# A nanobody against the transcriptional regulator SarZ

The target was the HTH-type transcriptional regulator SarZ.

Target sequence: MNLFDLTGYLVNRTDVKITNYFSKCLKPYQITPEQWAIICVLDEKKMTQKELSSSIDRNQTTVVRMVNLLEKKCIVSKEYNADDKRSHFIKLTKKGQQLQSELIPVVLDAHRRVTEGLSEEDLKQIQFYLNKLYQNVNKHLF

Starting nanobody (both chains numbered sequentially, without an antibody scheme): QVQLVESGGGLVQAEGSLRLSCLVSGDVKYIFSMGWYRQAPGKQREFVARIILFIGIIYADSVRGRFTISKDNSKKTLYLQMGSLQPEDTAVYYCRLRSYPDYWGQGTQVTVSS

Here is the predicted structure of the unmutated complex.
Amino acid sequence: MNLFDLTGYLVNRTDVKITNYFSKCLKPYQITPEQWAIICVLDEKKMTQKELSSSIDRNQTTVVRMVNLLEKKCIVSKEYNADDKRSHFIKLTKKGQQLQSELIPVVLDAHRRVTEGLSEEDLKQIQFYLNKLYQNVNKHLF
Amino acid sequence: QVQLVESGGGLVQAEGSLRLSCLVSGDVKYIFSMGWYRQAPGKQREFVARIILFIGIIYADSVRGRFTISKDNSKKTLYLQMGSLQPEDTAVYYCRLRSYPDYWGQGTQVTVSS
């Protein structure tokens, strides 16, 4: 059996390549793709670590690690949660807001290059099929 | 030239519903995010809801569960379905499209009477 006949293998290798390319584009700014996702969802509102976990679809242990790294870079800050002292609000700093603005054209250019040669209809079809695979797997994991 | 035109605002009684639309005209090939903001008289503009490319949808806490943001790419239109409206939702609602550069609409008035 040729590995390229296996849909799961193709999805996995494509994800690895796209992620590596996006990481390369963000490397001069010392931001990973997952840290970028955190910066984006915090732009408009502060969030707890649990809310972040749900928003970016990552477990809380991973989110805690990424938030701590971003805090060390002064991109996010932690704020006391008067309503639940077991959690903190995470918010984007002014430095984080400026970094987001600087990175938007970089991210858009990377997206353009990844999708080069694909029409909007092609992208709709890919998104439909990937979502179908995602939902099929998701129902069997629970 | 890129323009954002909001519509669907008006006067509505408390607990009522409205659907706002934001039509994007002009050629914008890559959109990082689209969203809604509002500004009540004498207050600063505040975030309402936002769709972020490949990340998802974010709502302000004050509207979560009552408002739904969506888009229709074929019509180049962003929507805000507003339900269970309260007088505190009275504001001018603005559409924003983040790309490079950012674009703002002119706003549409929403007034919720008690």

All structures and binding outcomes described here were computed rather than measured.

## 1. Tyr100→Met

Tyr100→Met, in the nanobody's CDR3, was predicted to leave binding about the same. Tyrosine had rested against the target's Pro105, and methionine kept that contact while also reaching Leu108. A flexible nonpolar chain apparently served as well as a ring. The starting design remained the incumbent, the best design so far.

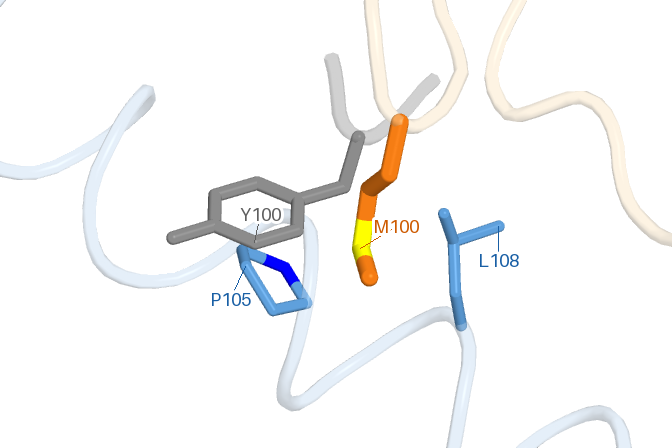
Tyr100→Met beside target Pro105 and Leu108, with the old side chain gray, the new one orange and target residues blue. Dashes in these pictures mark polar contacts in a single prediction; some don't hold up in repeat predictions, and the text doesn't count them.

## 2. Phe32→Val

The CDR1 mutation Phe32→Val was predicted to weaken binding greatly and was discarded. Phenylalanine had nestled among the target's Trp36, Cys40, Ile104 and Leu108. The variant could not be placed reliably on the target, so its contacts were unknown, but valine was plausibly too short to fill this hydrophobic site.

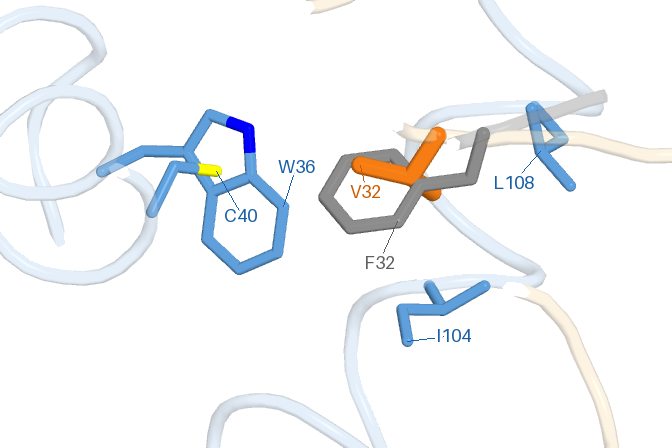
Phe32→Val with target Trp36, Cys40, Ile104 and Leu108.

## 3. Tyr30→Leu

Also in CDR1, Tyr30→Leu was predicted to be harmless, though no improvement. Like tyrosine, leucine lay against the target's His111 and Arg112, and it additionally met Leu108. Nonpolar contact seemed sufficient here, with no need for a ring or hydroxyl. The incumbent kept Tyr30.

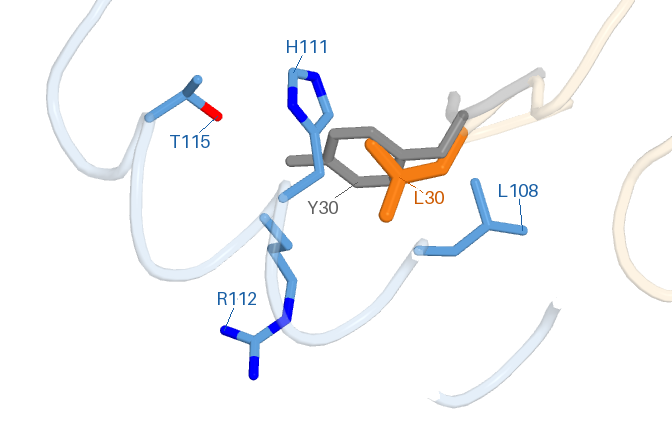
Tyr30→Leu near target Leu108, His111 and Arg112.

## 4. Phe32→Leu

With Phe32→Leu, the nanobody was predicted to bind about as tightly as the incumbent, which stayed in place. Leucine retained the target's Trp36, Cys40 and Ile104 but lost Leu108, while the binder's Ile52 picked up target Val41. Set beside the valine result, this suggested that position 32 needed hydrophobic reach more than aromaticity.

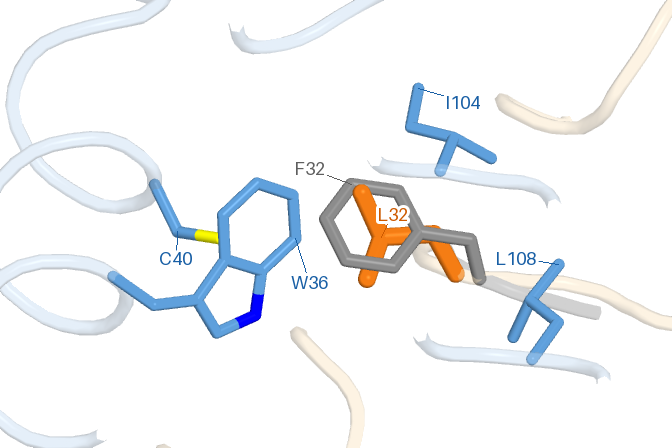
Phe32→Leu with target Trp36, Cys40, Ile104 and Leu108.

## 5. Phe54→Trp

Phe54→Trp, in CDR2, was predicted to strengthen binding, and this variant became the incumbent. Phenylalanine had leaned only on the target's His111, whereas tryptophan extended to Ile18 and Val114 as well. The larger ring probably buried nonpolar surface that had been left uncovered. Elsewhere, the binder's Arg98 gained a hydrogen bond to target Ser101.

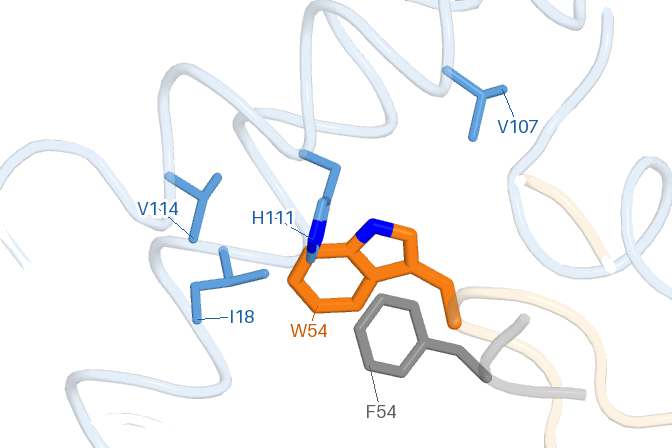
Phe54→Trp among target Ile18, Val107, His111 and Val114.

## 6. Arg98→Leu

In CDR3, Arg98→Leu was predicted to destabilize the complex and was not kept. Arginine had formed a salt bridge with the target's Asp43, hydrogen-bonded to Gln100 and Ser101, and lain against Ile104. Leucine preserved only the Ile104 contact, and the binder's Phe32 also lost touch with target Cys40. The likely cost was the charged headgroup, whose polar interactions a hydrocarbon cannot replace.

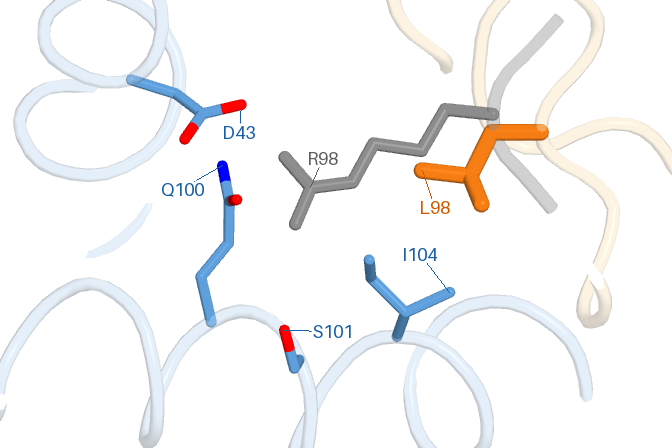
Arg98→Leu with target Asp43, Gln100, Ser101 and Ile104.

## 7. Ile52→Val

The variant carrying Ile52→Val in CDR2 was predicted to bind more weakly, so isoleucine stayed. Both side chains touched the target's Cys40. The binder's Arg50 gained a hydrogen bond to the backbone of target Asp43, while framework Phe47 lost contact with target Glu44. Being one carbon smaller, valine may have fitted less snugly, although the contacts gave no clear explanation.

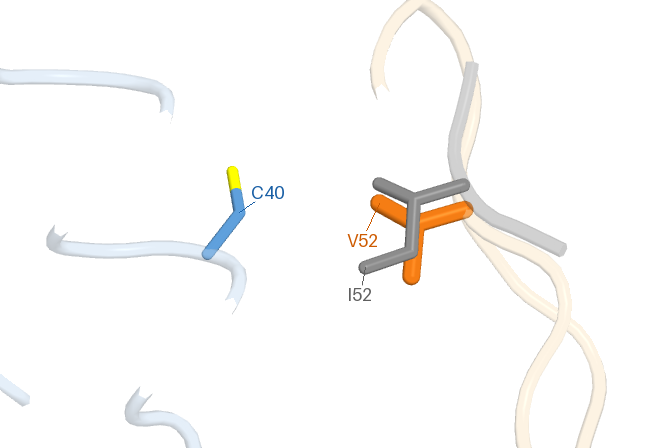
Ile52→Val beside target Cys40.

## 8. Phe32→Arg

Phe32→Arg was predicted to be very harmful and was rejected. In the incumbent, the CDR1 phenylalanine sat against the target's Trp36, Cys40 and Ile104; with arginine, no dependable binding arrangement emerged. Arginine had ample length, but burying its charge among nonpolar residues would presumably have been costly.

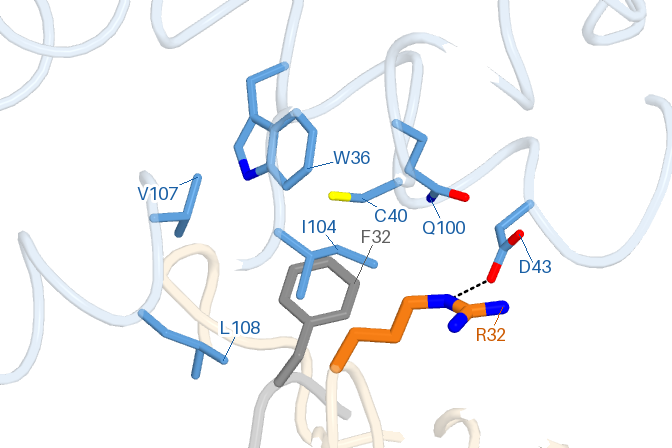
Phe32→Arg with surrounding target residues, including Trp36, Cys40, Asp43 and Ile104.

## 9. Ser99→Ala

The CDR3 mutation Ser99→Ala was predicted to weaken binding and was dropped. Serine had only grazed the target's Ile104 and Leu108, and alanine made no consistent contact. The neighboring Arg98 lost its hydrogen bond to target Ser101, so the serine hydroxyl may have mattered indirectly, by helping to shape the loop.

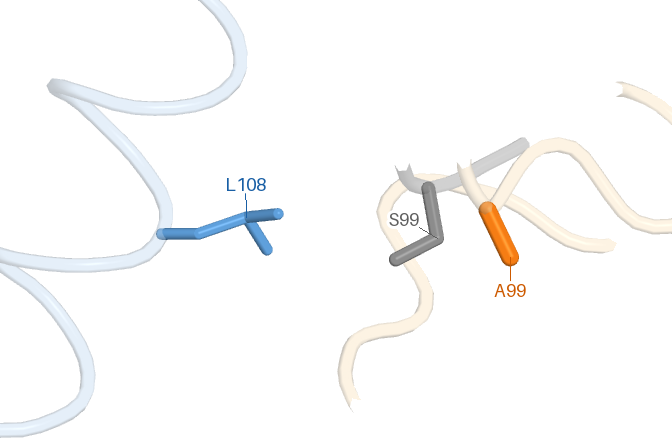
Ser99→Ala near target Leu108.

## 10. Phe32→Val

Made this time on the incumbent bearing Trp54, Phe32→Val was again predicted to destabilize the complex severely and was not adopted. Valine touched the target's Ile104 and Leu108 but gave up Trp36 and Cys40. Framework Tyr37 and Phe47 both lost their hold on target Glu44, while the binder's Asn73 gained a hydrogen bond to target Glu120. These distant changes suggested that an underfilled hydrophobic site let the whole nanobody shift.

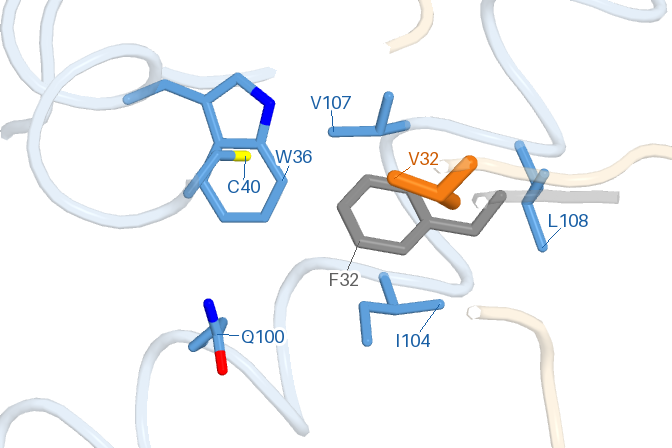
Phe32→Val amid target residues including Trp36, Cys40, Ile104 and Leu108.

## 11. Ile55→Thr

Ile55→Thr, in CDR2, was predicted to be harmful, and the incumbent stood. Isoleucine had covered the target's Ala37 and Cys40, whereas threonine met Val41 instead. The adjacent Trp54 also lost contact with target Ile18. A smaller, more polar side chain probably suited this nonpolar helical surface less well and may have unsettled its neighbor.

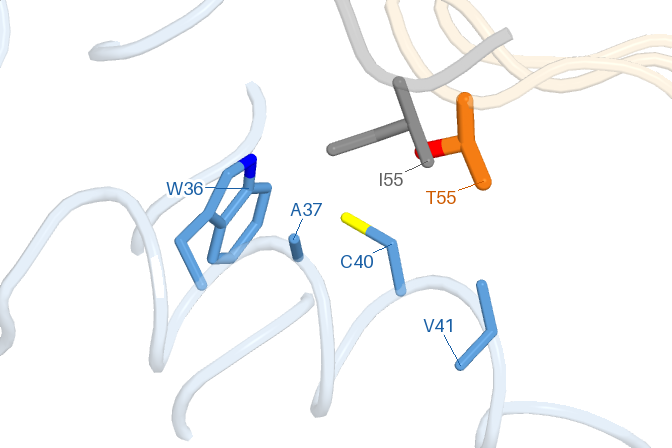
Ile55→Thr with target Trp36, Ala37, Cys40 and Val41.

## 12. Ile52→Met

Ile52→Met yielded a variant predicted to bind more weakly, and it was set aside. Methionine touched the target's Cys40 just as isoleucine had, so the contacts did not explain the loss. Since both a shorter and a longer, more flexible replacement had fared worse, this CDR2 position may have depended on isoleucine's particular shape.

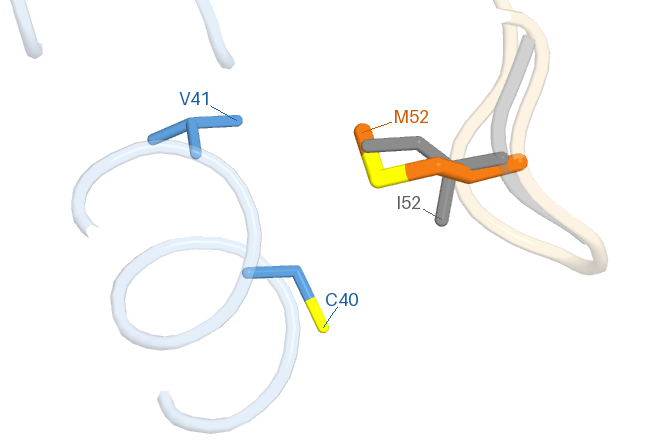
Ile52→Met beside target Cys40 and Val41.

## 13. Ile58→Val

The CDR2 mutation Ile58→Val was predicted to stabilize the complex and joined Trp54 in a new incumbent. Valine kept isoleucine's contact with the target's Val41, and the binder's Arg98 lost its hydrogen bond to target Gln100. Neither observation accounted for the gain, though the smaller side chain may have sat more comfortably against the helix.

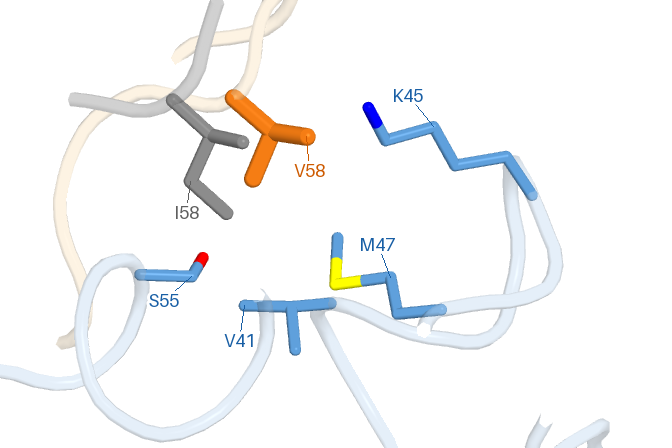
Ile58→Val with target Val41, Lys45, Met47 and Ser55.

## 14. Phe32→His

With Phe32→His, the nanobody was predicted to bind far more weakly, so phenylalanine was retained. Histidine still met the target's Trp36 and Ile104 but lost Cys40. The binder's Arg96 gained a salt bridge to target Asp43, but target Lys45 lost its backbone hydrogen bond with binder Tyr59 and its salt bridge with binder Asp61. A polar ring seemed a poor substitute at a site where nonpolar leucine had been tolerated.

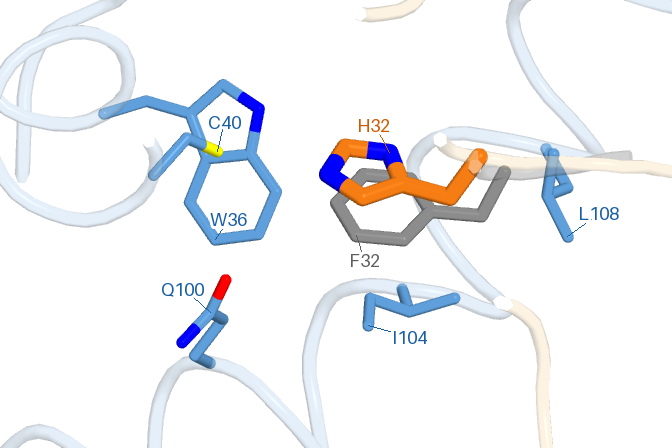
Phe32→His with target Trp36, Cys40, Gln100, Ile104 and Leu108.

## 15. Ile31→Trp

Ile31→Trp, in CDR1, was predicted to be helpful, and the variant replaced the incumbent. Both residues merely brushed the target's Leu108, so direct contact did not explain the benefit. The neighboring Phe32 gained contact with target Gln100, hinting that the bulky ring influenced how the loop sat.

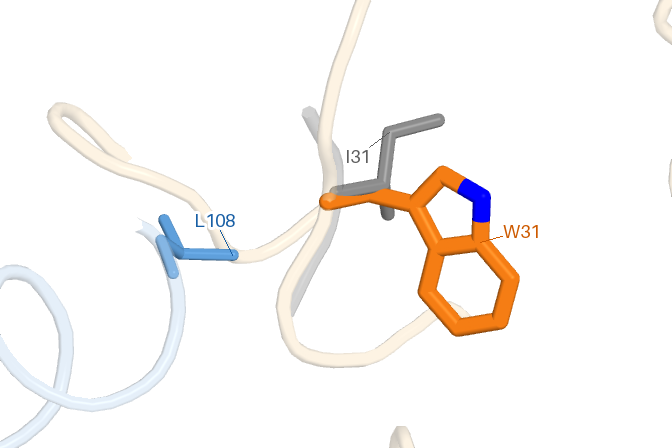
Ile31→Trp near target Leu108.

## The final design

The best design overall carried Ile31→Trp + Phe54→Trp + Ile58→Val. It was predicted to bind much more tightly than the starting nanobody, and its interface was modelled with confidence.

Final sequence: QVQLVESGGGLVQAEGSLRLSCLVSGDVKYWFSMGWYRQAPGKQREFVARIILWIGIVYADSVRGRFTISKDNSKKTLYLQMGSLQPEDTAVYYCRLRSYPDYWGQGTQVTVSS

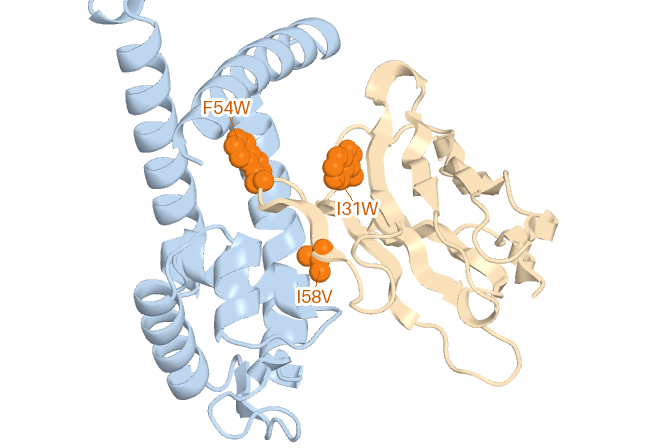
The final complex, with the target pale blue, the binder pale orange and the side chains that differ from the start as orange spheres.

## What SarZ wants from a binder

The predictions favored a sizable nonpolar side chain at binder position 32, against the target's Trp36, Cys40 and Ile104. Phenylalanine or leucine served, while short, polar or charged replacements brought the largest losses. At position 54 they favored tryptophan, which in the final model lay against target Ile18, Phe22 and Val114 and hydrogen-bonded to His111. Along the target helix bearing Ala37, Cys40 and Val41, they preferred isoleucine at binder positions 52 and 55 and valine at 58.

On the polar side, the models favored Arg98, paired with target Asp43. The binder's Arg50 and Arg96 also formed salt bridges with the acidic Asp43–Glu44 patch, Tyr37 and Phe47 met Glu44, and Tyr59 and Asp61 held Lys45, although none of these binder positions was varied.

Trp31 and Ser99 were preferred despite scant direct contact, whereas positions 30 and 100 tolerated the nonpolar substitutes tried. The predictions argued against shortening position 32 to valine or making it polar, removing the charge at 98, and disturbing Ile52, Ile55 or Ser99.